Variants of a minibinder against a Rhodococcus CSD domain-containing protein

The target is a CSD domain-containing protein from Rhodococcus.

Target sequence: MTSGLRSRSQYEEPTREHGTVHWFNPEQGFGLITPDDGGADVFVHFSEIAGNGFGTLHDGEVVVYEIDRTDQPPQARNVHALGVPSRHTA

Starting binder: SEEERKKKQKKELKVFLEFFIIRLKKKKEPPFQKLARIMERMLEEDDYSLKYLIELRDILIKNKEKYKNDKKFMMLYDSVLGYVKKQ

A model of the two together, with the target as the first chain:
């Protein structure tokens, strides 16, 4: 696994954060992400969901997203689902 | 219950409206100001009926060609049209 390199697109300087989908309403097309670093939940709209998610997320999914904290209110952009935390314990 | 479902939908719509009001009020162009005022009235009256959603939709449709490359405009456009269609 060769992750952890500078995998950036250098054309912009958005902050990249990780979080967990608090809730997402697929009928209405928006929801909230709880940031891993704490703080207020971040708004996400279906048009910002990238990849093969077909514009939806599921409660509890781990995501990576871009955010510009100078926006008020901030919103998640270029959201990618990374999967659901493992449930196998023991 | 159906009553709890309606309360949930109302709370979710409030989150949506509050998010967009702040962003729309930063834009000086009249369509954005008009949209924000309608949304503020919805929150003030606690009235999320189709009549207000249609007013929002009509403004968005009228202005779509001018702002079709504005990501925030199109985000609002898609969401409002979806709300109207689901009613």
């Amino acid at each position: 696994m060769t992750s952890g390199l500078r995998s950036r697109s250098q054309y912009e300087e958005p902050t990249r954060e990780h979080g967990t989908v608090h809730w997402f309403n697929p009928e209405q097309g928006f929801g909230l992400i709880t940031p891993d670093d704490g703080g207020a939940d971040v708004f996400v709209h279906f048009s910002e969901i990238a990849g093969n998610g077909f514009g939806t997320l599921h409660d509890g999914e781990v995501v990576v997203y871009e955010i510009d904290r100078t926006d008020q209110p901030p919103q998640a952009r270029n959201v990618h689902a990374l999967g659901v935390p493992s449930r196998h314990t023991a | 219950s159906e009553e709890e479902r309606k309360k949930k939908q109302k709370k979710e719509l409030k989150v949506f409206l509050e998010f967009f009001i702040i962003r729309l009020k930063k834009k000086k162009e009249p369509p954005f100001q008009k949209l924000a005022r309608i949304m503020e009235r919805m929150l003030e009256e606690d009235d999320y009926s189709l009549k207000y959603l249609i007013e929002l939709r009509d403004i968005l449709i009228k202005n779509k060609e001018k702002y079709k490359n504005d990501k925030k405009f199109m985000m609002l456009y898609d969401s409002v049209l979806g709300y109207v269609k689901k009613q």

All structures and binding outcomes here are computed predictions, not experimental measurements.

The first variant carries S79Q, at a serine in the binder's helix 4 that only grazes target Q28. The predicted effect on binding is about neutral, and the starting design remains the running best. The glutamine forms a hydrogen bond to the backbone of target Q28, which may gain little over bonding to water.

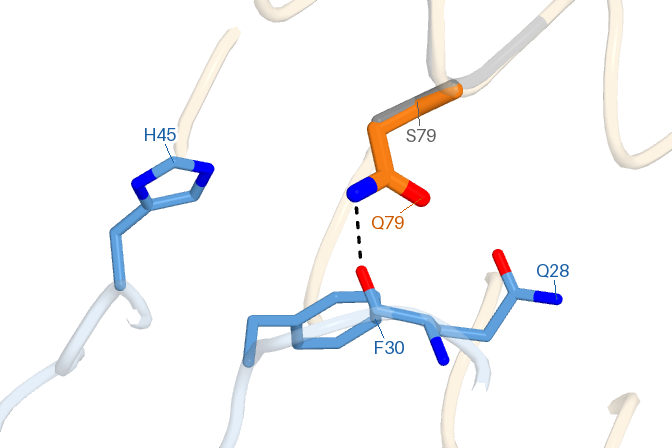
S79Q near target Q28, F30 and H45, with the old binder laid onto the new pose, the old side chain gray, the new one orange and target residues blue. Dashes in these pictures mark polar contacts in a single prediction; some don't hold up in repeat predictions, and the text doesn't count them.

E12G and S79M come together, changing the same serine and a helix 1 glutamate that lies against target W23 and N25 and hydrogen-bonds to the latter. With this pair, we see far looser predicted binding, and neither edit is kept. The variant cannot be placed reliably on the target. Glycine removes the side chain and tends to destabilize helices, but its effect cannot be separated from that of the methionine.

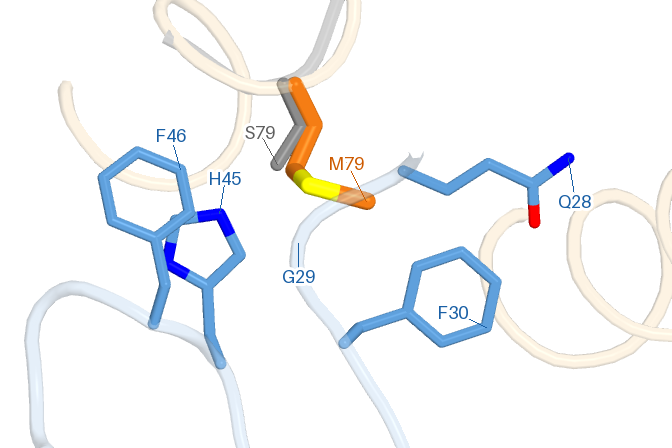
S79M near target Q28, F30 and H45, with the variant laid onto the earlier design's pose.

F16A shortens a helix 1 phenylalanine that rests against target F30. Given this edit, the model expects greatly improved binding, and the variant becomes the running best. The alanine still contacts target F30. Elsewhere, binder K72 gains a salt bridge to target D71, although binder K71 comes near the like charge of target R77. The large ring probably crowded the interface, whereas a methyl group lets the helix settle against the target's aromatic surface.

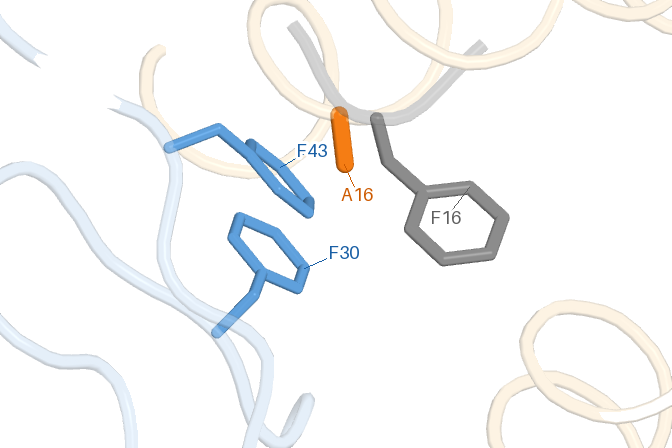
F16A beside target F30 and F43.

The next variant combines F19V and M75S. Binder F19, in helix 1, contacts target F43, P73 and Q75, while binder M75, in helix 4, lies against target H45 and makes a backbone hydrogen bond to it. In this model, the pair appears to leave the binder much worse at binding the target, and it is dropped. No dependable pose emerges. Both edits remove nonpolar surface, so either could be responsible.

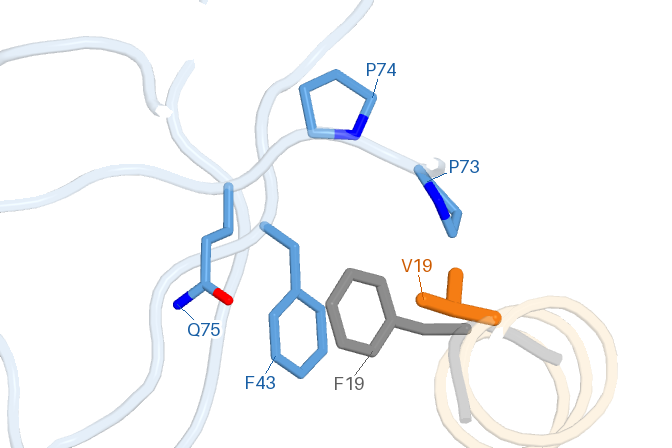
F19V near target F43, P73 and Q75, with the variant laid onto the earlier design's pose.

Y83R replaces a helix 4 tyrosine that sits against target E27 and Q28. The variant is expected to fall short of the running best in binding and is set aside. The arginine only brushes target Q28, and binder K86 loses its contacts with target E27. Despite that nearby acid, the position seems better served by nonpolar packing than by a flexible, positively charged side chain.

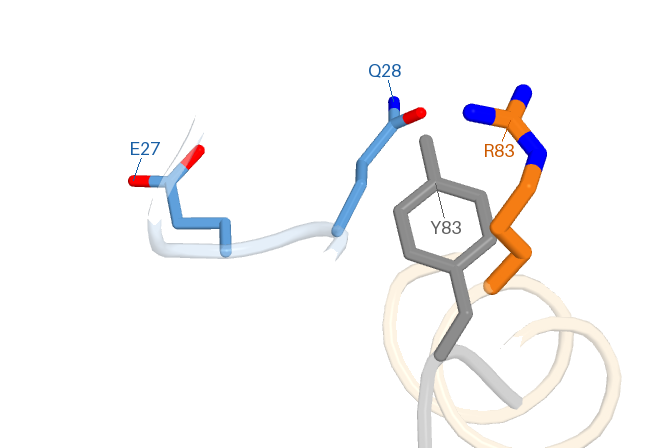
Y83R beside target E27 and Q28.

F19L puts leucine in place of the ring that meets target F43, P73 and Q75. The modelled interface is plausibly far less stable, so F19 stays. The binder no longer has a well-defined placement. Since leucine is also hydrophobic, the site likely depends on the reach and flat face of phenylalanine, which suit both aromatic and proline neighbors.

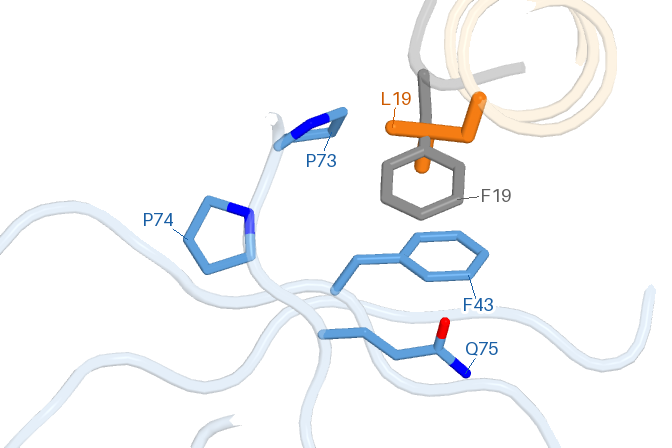
F19L among target F43, P73, P74 and Q75.

Q9T and E12F alter two polar residues in helix 1. Binder Q9 hydrogen-bonds to target E27, and binder E12 touches target W23 and hydrogen-bonds to target N25. The predicted effect on binding is strongly detrimental, and both edits are discarded. The pose is too uncertain to assign contacts. Lost hydrogen bonds or the bulk of the new ring could contribute, but the variant isolates neither edit.

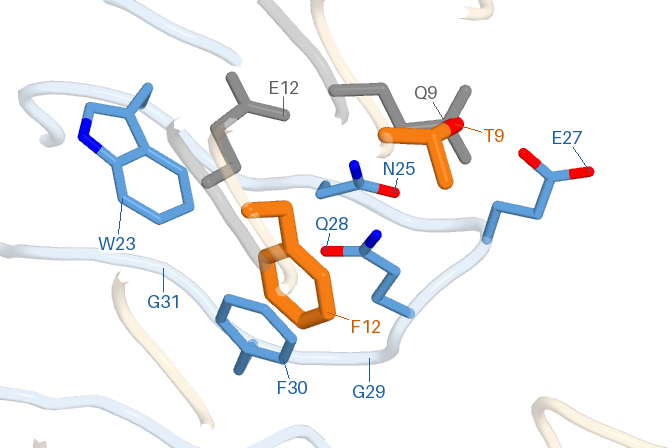
E12F and Q9T near target W23, N25 and E27, with the variant laid onto the earlier design's pose.

A16V enlarges the alanine that faces target F30. If we introduce it, we see looser computed binding, so the alanine is retained. The valine reaches target F43 as well as F30, yet the added contact brings no benefit. Together with the phenylalanine result, this suggests that space is tight here, and valine's branched side chain is also less suited to a helix.

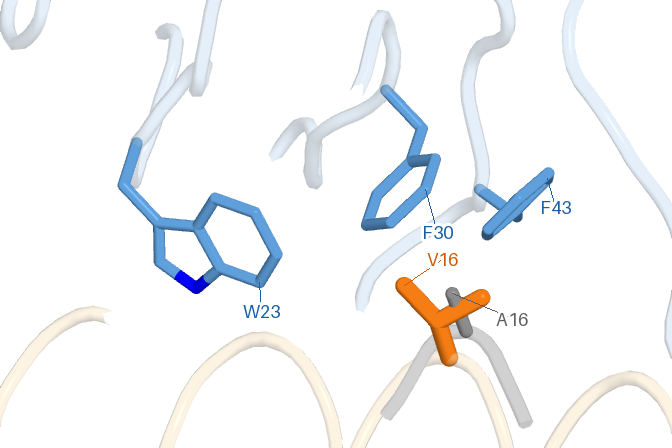
A16V beside target W23, F30 and F43.

Q9Y changes the glutamine that hydrogen-bonds to target E27. In this model, the edit appears to leave the binder worse at binding, and it is not carried forward. The tyrosine makes only a glancing contact with target Q28. Losing the hydrogen bond is a likely cost, apparently not offset by binder K71 no longer lying close to target R77.

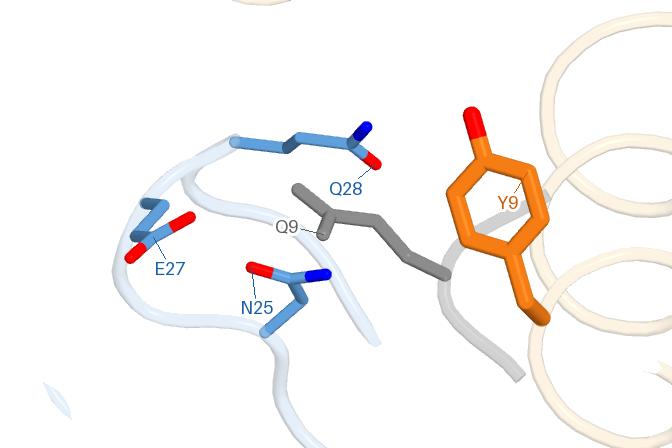
Q9Y near target N25, E27 and Q28.

S79I replaces the helix 4 serine, which in the running best hydrogen-bonds to target H45. The variant is expected to surpass the running best in binding, and takes its place. The isoleucine packs against target F30, as binder Y83 now does too, and binder E12 adds packing with target N25. Binder K86 trades its hydrogen bond to the backbone of target E27 for a salt bridge, while binder R23 and K72 lose polar links to target Q75 and D71, respectively. Covering the target's F30 ring with a nonpolar side chain probably supplies what glutamine did not.

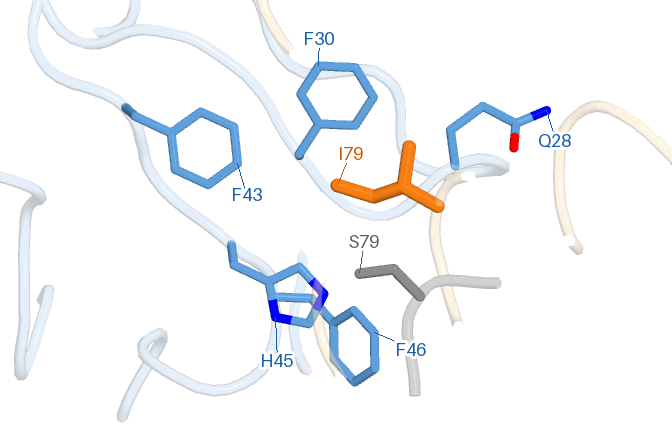
S79I among target Q28, F30, F43 and H45.

E12A trims the glutamate that contacts target W23 and N25 and hydrogen-bonds to the latter. The predicted interface is plausibly much less stable, and the edit is rejected. The alanine contacts target W23, F30 and L32, and contacts shift along helix 1. Binder R5 reaches target W23 and D59, and binder K8 meets target H22, while binder V15 leaves target W23 and binder K26 loses its bond to the backbone of target Q72. The glutamate's hydrogen bond may therefore help hold the helix in register.

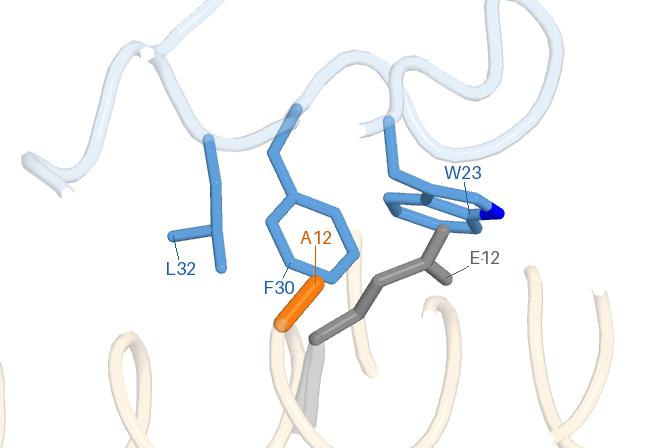
E12A near target W23, F30 and L32, with the old binder laid onto the new pose.

I22L swaps a helix 1 isoleucine lying against target P73 for its isomer. Given this edit, the model expects essentially unaltered binding, and the running best stands. The leucine keeps the contact with target P73 and adds one with target Q72. This loop seems to accept either aliphatic shape.

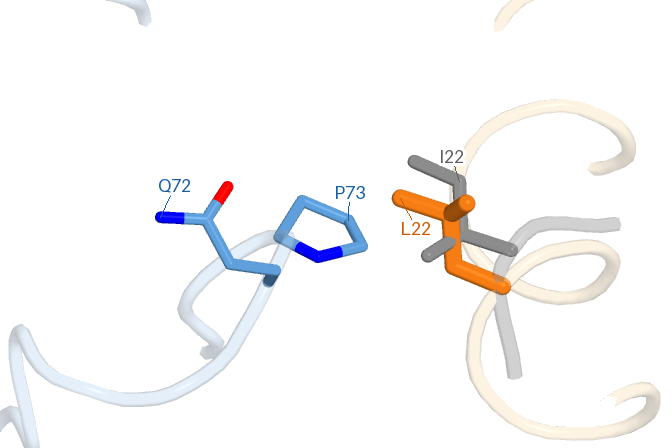
I22L beside target Q72 and P73.

K86L removes the helix 4 lysine that forms a salt bridge with target E27. The computed effect on binding is roughly neutral, and the lysine stays. The leucine merely skims target Q28. The salt bridge evidently adds little, perhaps because water competes for both charges.

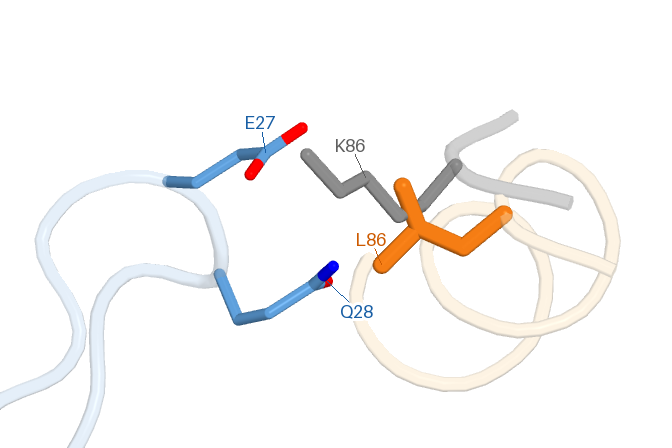
K86L beside target E27 and Q28.

K72N and Y83I are made together in helix 4, where binder K72 hydrogen-bonds to target Q75 and binder Y83 rests on target Q28 and F30. With both introduced, we see tighter predicted binding, and the variant becomes the running best. The asparagine scarcely reaches target Q75, and the isoleucine retains only the contact with target Q28. In helix 1, however, binder R23 and K26 gain salt bridges to target D71, and R23 also settles against target Q75. The benefit may thus be indirect, and it cannot be assigned to either edit alone.

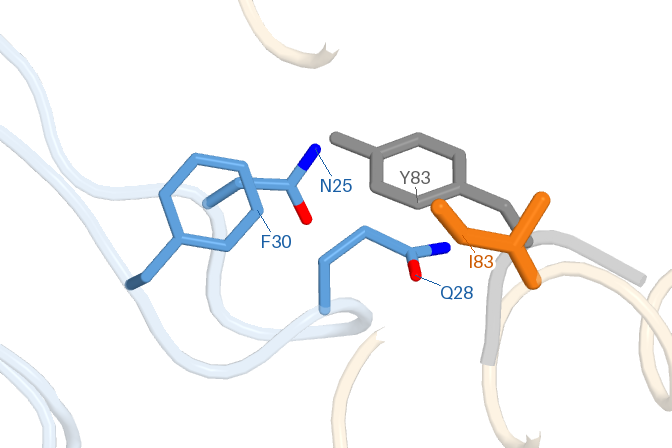
Y83I near target N25, Q28 and F30.

V15M and F20Q change two hydrophobic residues in helix 1. Binder V15 sits against target W23 and L32, and binder F20 against target F43. In this model, the pair appears to leave the binder far worse at binding, and it is not kept. No trustworthy pose is obtained. The longer methionine may crowd its site, or the polar glutamine may cover target F43 poorly, and the two possibilities remain unresolved.

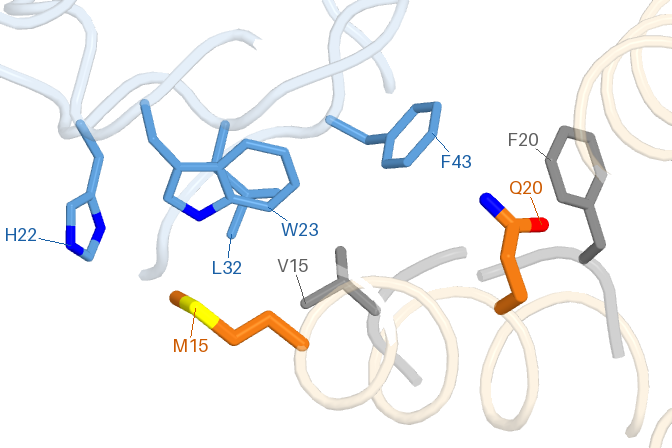
V15M and F20Q near target W23, L32 and F43, with the variant laid onto the earlier design's pose.

E12V replaces the glutamate that now touches target W23, N25 and F30 and still hydrogen-bonds to N25. The variant is expected to fall far short of the running best in binding, so E12 remains. Like alanine, the valine contacts target W23, F30 and L32. Binder K8 moves against target H22 and W23, while binder V15 loses target W23, binder K26 its salt bridge to target D71, and binder K71 its packing with target E48. Again, nonpolar contact seems unable to replace the positioning provided by the hydrogen bond.

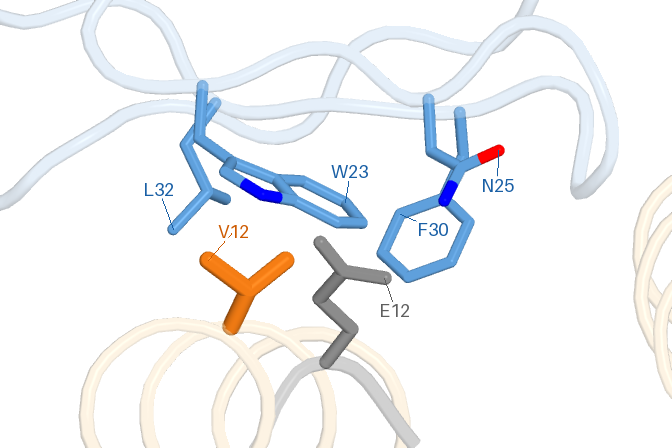
E12V among target W23, N25, F30 and L32.

The best design overall carries F16A, K72N, S79I and Y83I. It is predicted to bind far better than the starting design, and its interface is modelled with confidence.

Final binder: SEEERKKKQKKELKVALEFFIIRLKKKKEPPFQKLARIMERMLEEDDYSLKYLIELRDILIKNKEKYKNDKNFMMLYDIVLGIVKKQ

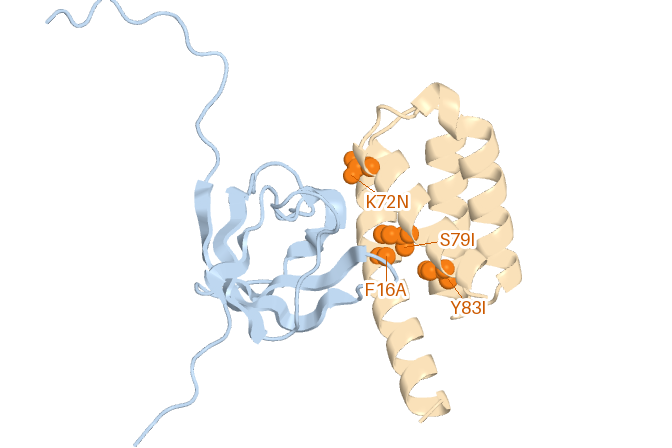
The whole final complex, with the target pale blue, the binder pale orange and the side chains that differ from the start as orange spheres.

The predictions favor a binder that covers the target's strand residues W23, F30, L32, F43 and H45 with well-fitted nonpolar side chains, held in place by polar contacts. In binder helix 1, they favor glutamate at position 12 to bond to target N25, a small alanine at 16 against target F30, and phenylalanine at 19 against target F43 and P73. Glutamine is preferred to tyrosine at 9, and either isoleucine or leucine serves at 22. Binder V15, F20 and M75 also line the interface and appear worth keeping, although each is changed only alongside another edit.

In binder helix 4, the predictions favor isoleucine at 79 against target F30 and H45, and isoleucine at 83 when paired with asparagine at 72. Binder R23 and K26 pair with target D71, binder K71 pairs with target E48, and binder D78 lies against target H45 and F46, but no edit tests these positions. The salt bridge from binder K86 appears dispensable. The predictions argue against nonpolar replacements at 12, added bulk at 16, an aliphatic side chain at 19 and arginine at 83.